The target is a transcription regulator PadR N-terminal domain-containing protein from the Terrabacteria group.

Target sequence: MARTMSEPTYFILAALLDGPSHGYGVIKLAEQESGGRVRLAVGTLYGALDRLAGAGLVELDREETVQGRPRRYYRITPAGREAVTAEAERMRQAARAVTRRISPRTAQA

Starting nanobody binder, numbered sequentially along its chain: QLQLVESGGGLVQAGGSMRLSCAASRNIETLVVGWHRQAPGKQRELVAKIYGDFIDYADSVKGRFTISRDNTKNTVYLQMNSLKVEDTAVYYCAALNLNPLELYWGQGTQVTVSS

Backbone model:
């Protein structure tokens, strides 16, 4: 089944599930959890966040000053949580199609 | 590429009803589709959105506006009831494709509510 959400978008939203975050935290977590496949430049991340905010999947949580520069924190909205949860379920079902065929229980049948 | 064409706007008296349509050039079932509006001198605001079975509305329109989708026609609708003068705005259809992540806008349709 074709993926309905891009891998970078999935890991951006997933990174916000535990609470608001700024760009560095999202970039690091996306790289870690994707096994190195998702490596986001700062500009790419904030472009994605702007597009997601335009559709109401994330929103600005707060803005603070760090070392004299503004730092934006984003939080996931209920719509964003629904989107990433639906994608996770789709991937679980797709993965199950393979894993049930190579599991020890399948071999015993 | 995704093309969005809004229709259905026009002039209506306060208390009246109007239905906006947003026709997409391809299937919209997997897209986050929403209606936004921009009144003169104000920032564009999200009015309603639909994604799968999830639907949400801005507080200012809850109970008066209904978003719906017809996947066979690749069209999203906004039914606007009990219209108020403050609903006067250009209404834009927007669609977010989640793979690749791309946000598309229609050209907008004017809604004018006269008192």
């Amino acid at each position: 089944m074709a993926r309905t959400m891009s891998e970078p978008t999935y890991f951006i939203l997933a990174a916000l599930l535990d609470g608001p975050s700024h760009g560095y935290g999202v970039i690091k977590l996306a790289e870690q959890e994707s096994g190195g496949r998702v490596r986001l430049a700062v500009g790419t991340l904030y472009g994605a966040l702007d597009r997601l905010a335009g559709a109401g999947l994330v929103e600005l949580d707060r803005e603070e000053t760090v070392q004299g520069r503004p730092r934006r924190y984003y939080r996931i909205t209920p719509a964003g949580r629904e989107a990433v949860t639906a994608e996770a379920e789709r991937m679980r079902q797709a993965a199950r199609a393979v894993t049930r065929r190579i599991s020890p229980r399948t071999a015993q049948a | 590429q995704l093309q969005l064409v809004e229709s259905g706007g026009g002039l209506v008296q306060a208390g009246g009803s109007m239905r906006l349509s947003c026709a997409a050039s391809r299937n919209i079932e997997t897209l986050v589709v929403g209606w936004h509006r921009q009144a003169p001198g104000k920032q564009r605001e999200l009015v309603a959105k639909i994604y799968g079975d999830f639907i949400d509305y801005a507080d200012s329109v809850k109970g008066r506006f209904t978003i719906s989708r017809d996947n066979t026609k690749n069209t999203v609708y906004l039914q606007m009831n009990s219209l108020k003068v403050e609903d006067t705005a250009v209404y834009y259809c927007a669609a977010l494709n989640l793979n690749p992540l791309e946000l598309y806008w229609g050209q907008g349709t004017q809604v004018t509510v006269s008192s």

All structures and binding outcomes here are computed predictions, not measurements.

## F54→V

The binder's F54, in CDR2, rests against the target's P78 and A79. How does F54→V compare with the starting design? It is predicted to bind about as well, so the start remains the running best. Valine touches the target's E82 instead, which suggests that the aromatic ring is not essential.

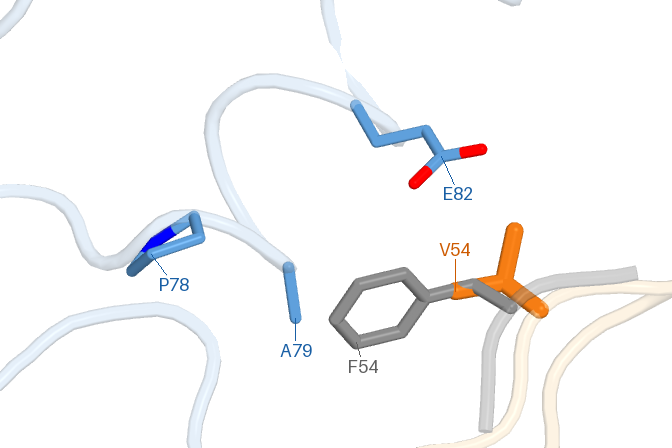
F54→V, with the old side chain in gray, the new one in orange and target residues P78, A79 and E82 in blue. Only one of the repeated predictions is pictured each time, with dashes for its possible hydrogen bonds; the discussion ignores those that don't recur across predictions.

## L103→I

In the binder's CDR3, L103 lies against the target's R51 and G54. Does L103→I strengthen binding? No, predicted binding gets weaker, and leucine stays. The variant cannot be placed reliably on the target. Isoleucine branches closer to the backbone, so shape may matter here as well as hydrophobicity.

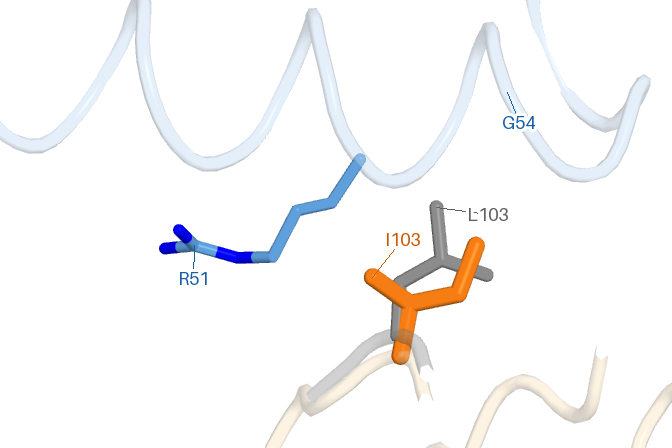
L103→I, overlaid on the earlier pose, with target residues R51 and G54.

## N99→E

The binder's N99, also in CDR3, hydrogen-bonds to the backbone of target R3 and touches M5 and S6. Does N99→E help, hurt or make no difference? It is predicted to hurt and is dropped. No dependable binding arrangement emerges. A longer, charged side chain may fit poorly against this target loop.

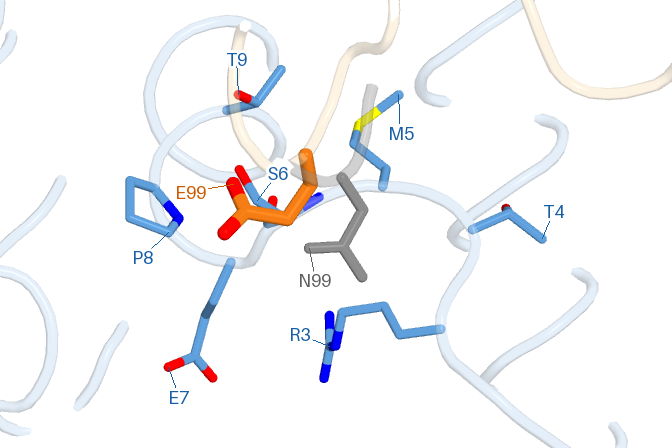
N99→E, overlaid on the earlier pose, beside target residues R3 through T9.

## N99→Y

How is binding affected when N99→Y replaces that same asparagine beside the target's R3, M5 and S6? Negatively, according to the prediction, so asparagine stays. The variant's position on the target is uncertain. Tyrosine can form hydrogen bonds, but its ring probably cannot mimic a compact amide.

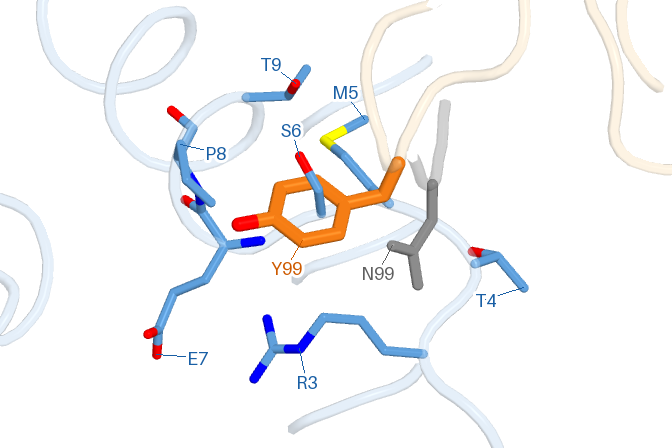
N99→Y, overlaid on the earlier pose, beside target residues R3 through T9.

## Y51→K

The binder's Y51, in CDR2, leans on the target's A83. What does Y51→K do to complex formation? Complex formation is predicted to be disfavoured, and tyrosine is retained. The variant has no well-defined placement. A flexible, charged lysine is plausibly a poorer cover for alanine's methyl group than an aromatic ring.

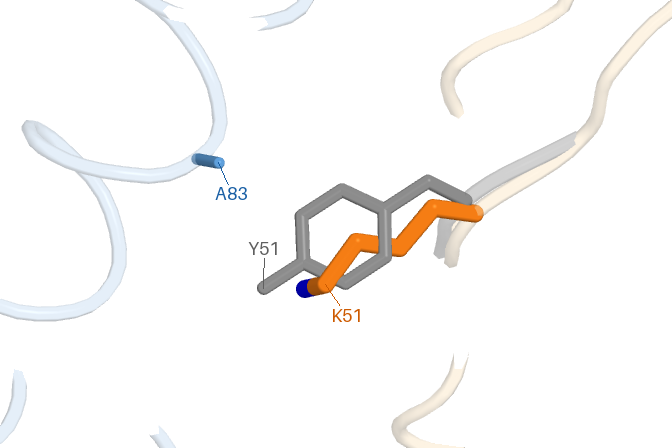
Y51→K, overlaid on the earlier pose, with target residue A83.

## I28→V

The binder's I28, in CDR1, makes no consistent contact with the target. How does I28→V compare with the running best? It is predicted to outperform it and becomes the new running best. Valine makes no consistent contact either, so the contacts do not explain the gain.

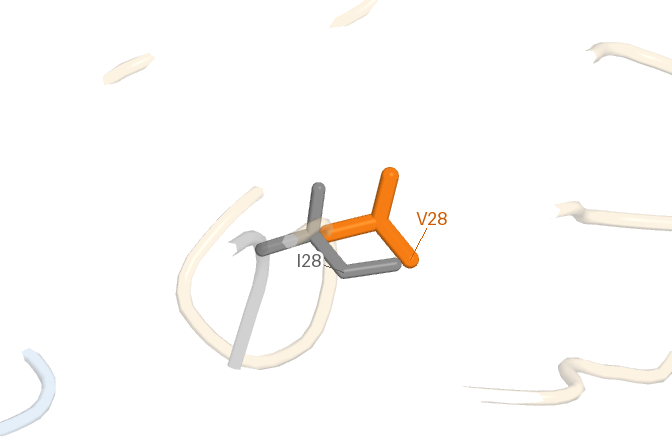
I28→V, with no target residue near enough to draw.

## T30→D

Nearby in CDR1, T30 also lacks a regular partner on the target. Does T30→D strengthen binding? No, predicted binding gets much weaker, and the mutation is discarded. The modelled complex becomes unreliable. No direct T30 contact accounts for this, though the added charge might disturb the binder's loop.

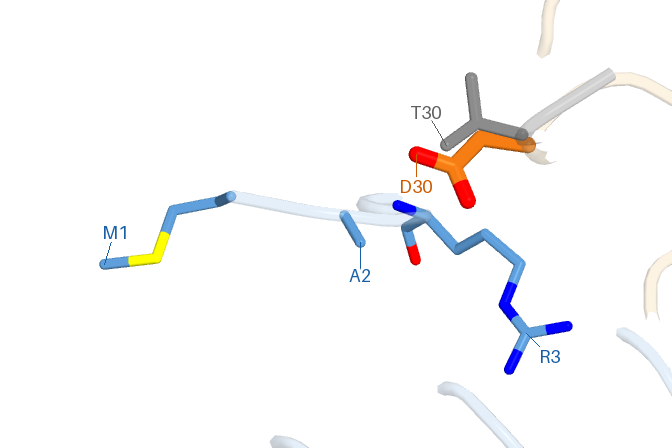
T30→D, overlaid on the earlier pose, with target residues M1, A2 and R3.

## L101→P

The binder's L101, in CDR3, nestles against the target's helical A48, R51 and L52, and its backbone hydrogen-bonds to R51. Is L101→P helpful, harmful or neutral? It is predicted to be very harmful, so leucine stays. No convincing bound position is found. Proline shortens the hydrophobic reach and constrains the backbone, and either could spoil the fit.

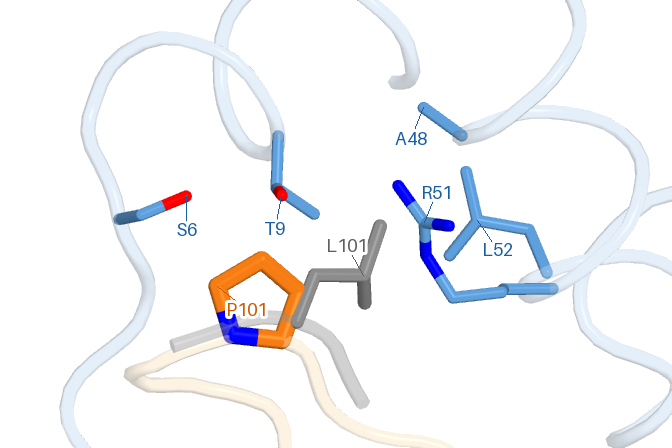
L101→P, overlaid on the earlier pose, with target residues including A48, R51 and L52.

## N97→S

The binder's N97 sits in CDR3 without a lasting target contact. How is binding affected by N97→S? Positively, in the prediction, and the mutation joins I28→V in the running best. Serine gains no lasting contact, leaving the cause unclear. It may help the loop position its neighbours.

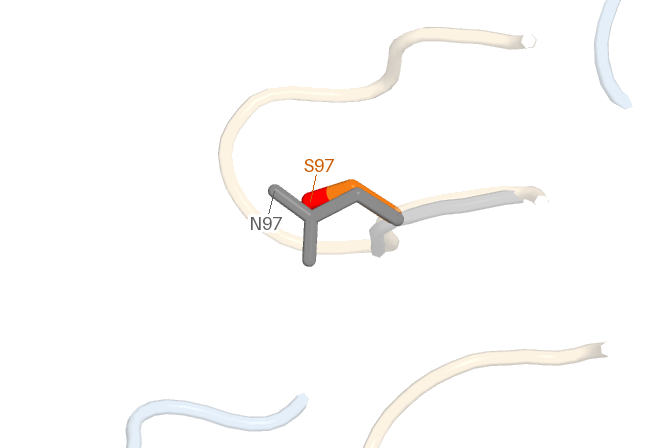
N97→S, with no target residue near enough to draw.

## N99→G

In the running best, N99 still touches the target's M5 and S6, though its hydrogen bond to R3 no longer appears. What does N99→G mean for complex formation? The complex is predicted to be strongly disfavoured, and asparagine remains. The variant finds no reliable seat on the target. Glycine removes the side chain and adds flexibility, which may cost both packing and loop shape.

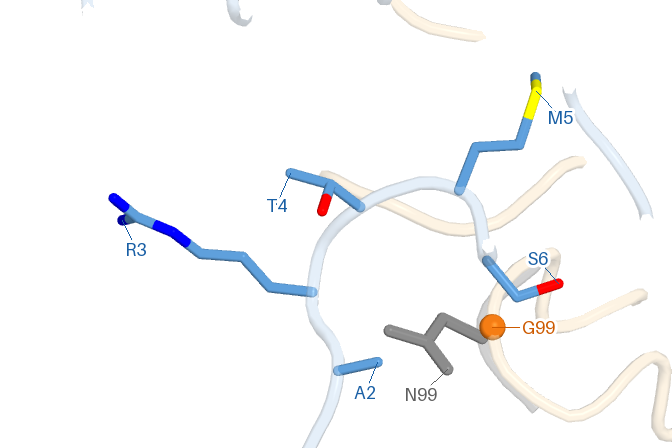
N99→G beside target residues A2 through S6.

## N99→F

How does N99→F, which replaces the amide beside the target's M5 and S6 with a nonpolar ring, compare with the running best? It is predicted to fall far short and is dropped. Its placement is again uncertain. With glutamate, tyrosine and glycine also losing, this position seems to need asparagine's particular size and polarity.

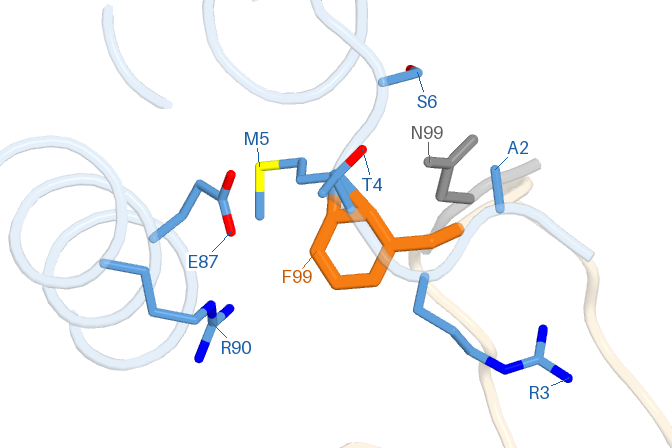
N99→F with target residues A2 through S6, E87 and R90.

## L101→T

The binder's L101 still presses against the target's A48, R51 and L52. Does L101→T strengthen binding? No, binding is expected to be far weaker, so leucine is kept. No trustworthy arrangement emerges. Threonine leaves the backbone freer than proline does, so their shared shortcoming is probably the loss of leucine's long, nonpolar side chain.

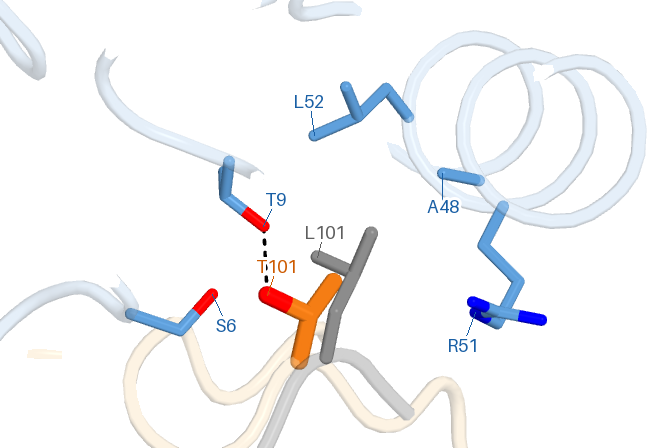
L101→T with target residues S6, T9, A48, R51 and L52.

## V32→F

The binder's V32, in CDR1, meets the target's L57. Does V32→F help, hurt or change nothing? It is predicted to hurt badly, and valine stays. The variant cannot be positioned with confidence. Both residues are hydrophobic, so the likely trouble is too little room for the ring.

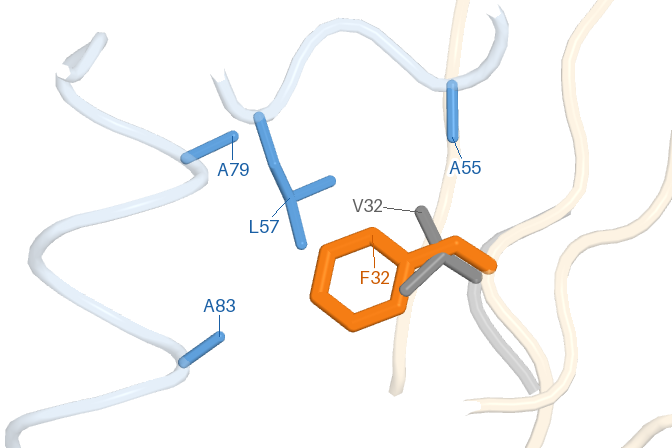
V32→F with target residues A55, L57, A79 and A83.

## K49→Y

The binder's K49, in CDR2, touches the target's A79 in the running best. How is binding affected by K49→Y? Negatively, by the prediction, and the mutation is not kept. Tyrosine maintains the contact and even adds a hydrogen bond to A79's backbone, so the contacts alone do not explain the loss. Its rigid bulk may be awkward here.

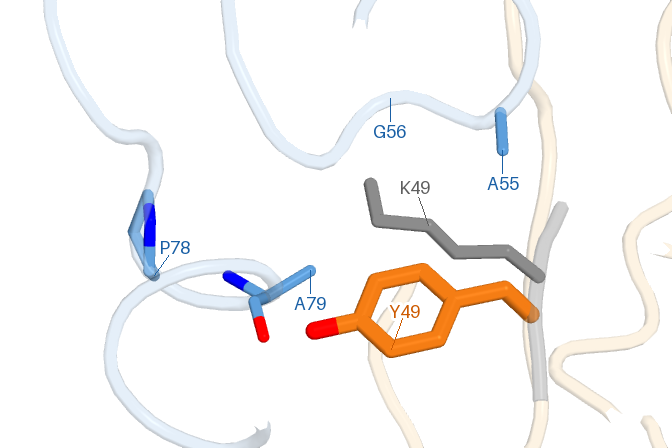
K49→Y with target residues A55, G56, P78 and A79.

## K49→L

What happens to complex formation when K49→L replaces the same lysine against the target's A79? It is predicted to be strongly favoured, and this variant becomes the running best. Leucine still touches A79, while the binder's L103 gains a contact with the target's A55. A moderate, nonpolar side chain probably suits alanine better than lysine's charge or tyrosine's bulk, and may let the binder settle closer.

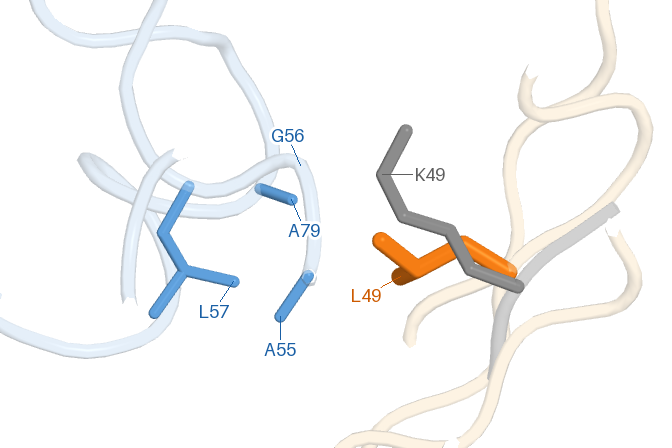
K49→L with target residues A55, G56, L57 and A79.

## R26→L

The binder's R26, in CDR1, has no persistent target contact. How does R26→L compare with the running best? It is predicted to roughly match it and is not carried forward. Leucine finds no persistent partner either, which suggests that this side chain contributes little to the interface.

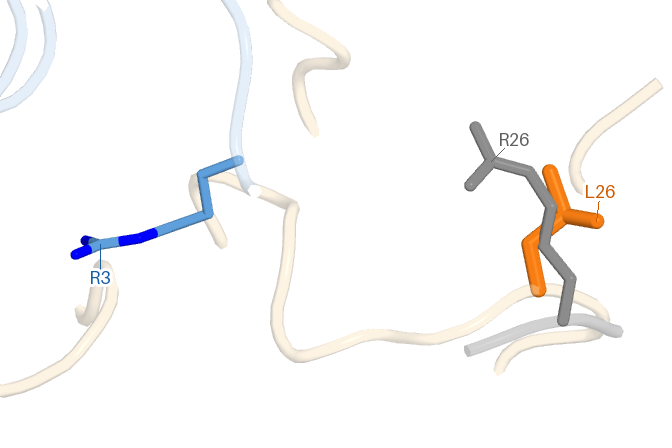
R26→L with target residue R3.

## L103→Y

The binder's L103 now lies across the target's R51, G54 and A55. Does L103→Y strengthen binding? No, modelled binding gets weaker, so leucine stays. Tyrosine keeps those contacts and adds hydrogen bonds to the backbones of G54 and A55, but the binder's L96 loses touch with the target's L57. The larger ring may shift CDR3, and together with the isoleucine result this points to a preference for leucine's shape.

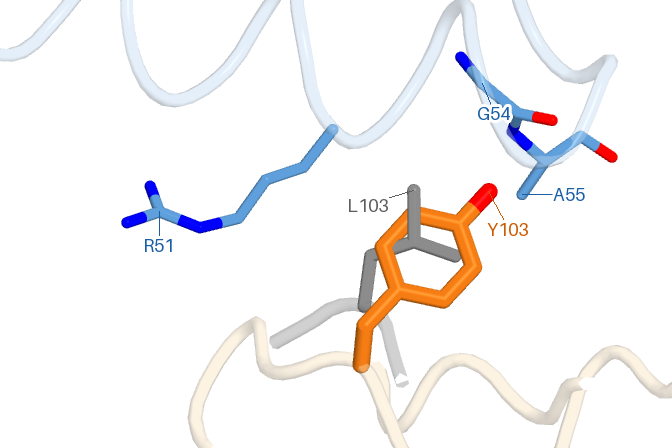
L103→Y with target residues R51, G54 and A55.

## What this target wants

The overall best design carries I28→V, K49→L and N97→S. It is predicted to bind far better than the start, with a confidently modelled interface.

Final sequence: QLQLVESGGGLVQAGGSMRLSCAASRNVETLVVGWHRQAPGKQRELVALIYGDFIDYADSVKGRFTISRDNTKNTVYLQMNSLKVEDTAVYYCAALSLNPLELYWGQGTQVTVSS

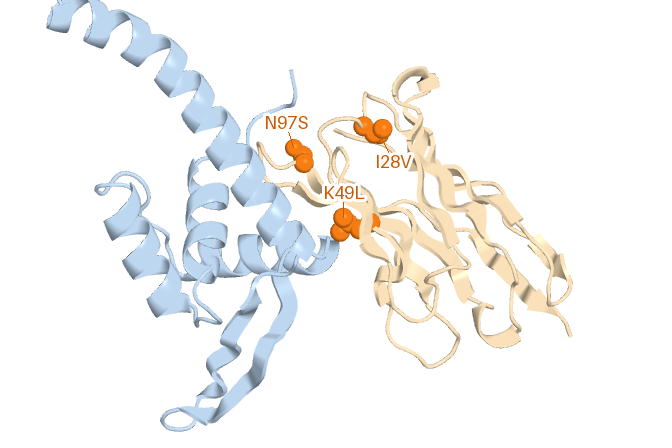
The whole final complex, with the target in pale blue, the binder in pale orange and the mutated side chains as orange spheres.

The predictions favor a largely hydrophobic binder surface with closely matched side chain sizes. In CDR3, L101 covers the target's A48 and L52 and makes a backbone hydrogen bond to R51, while L96 and L103 together cover the target's R51, G54, A55 and L57. The binder's L98 and N99 hold the target loop at M5 and S6, with L98 bonding backbone to backbone with S6. Asparagine is preferred at 99 over every replacement tried.

Elsewhere on the binder, the predictions favor a small valine at 32 against target L57, a nonpolar leucine at 49 against target A79, and tyrosine over lysine at 51 against target A83. Position 54 accepts phenylalanine or valine, and 26 accepts arginine or leucine. The smaller V28 and S97 are favored despite having no consistent target contact.

The predictions argue against aromatic bulk at binder positions 32, 49, 99 and 103, shorter side chains at 101, isoleucine at 103 and aspartate at 30. Extra hydrogen bonds are no guarantee of progress: tyrosine adds them at both 49 and 103, yet leucine gives better predicted binding at each.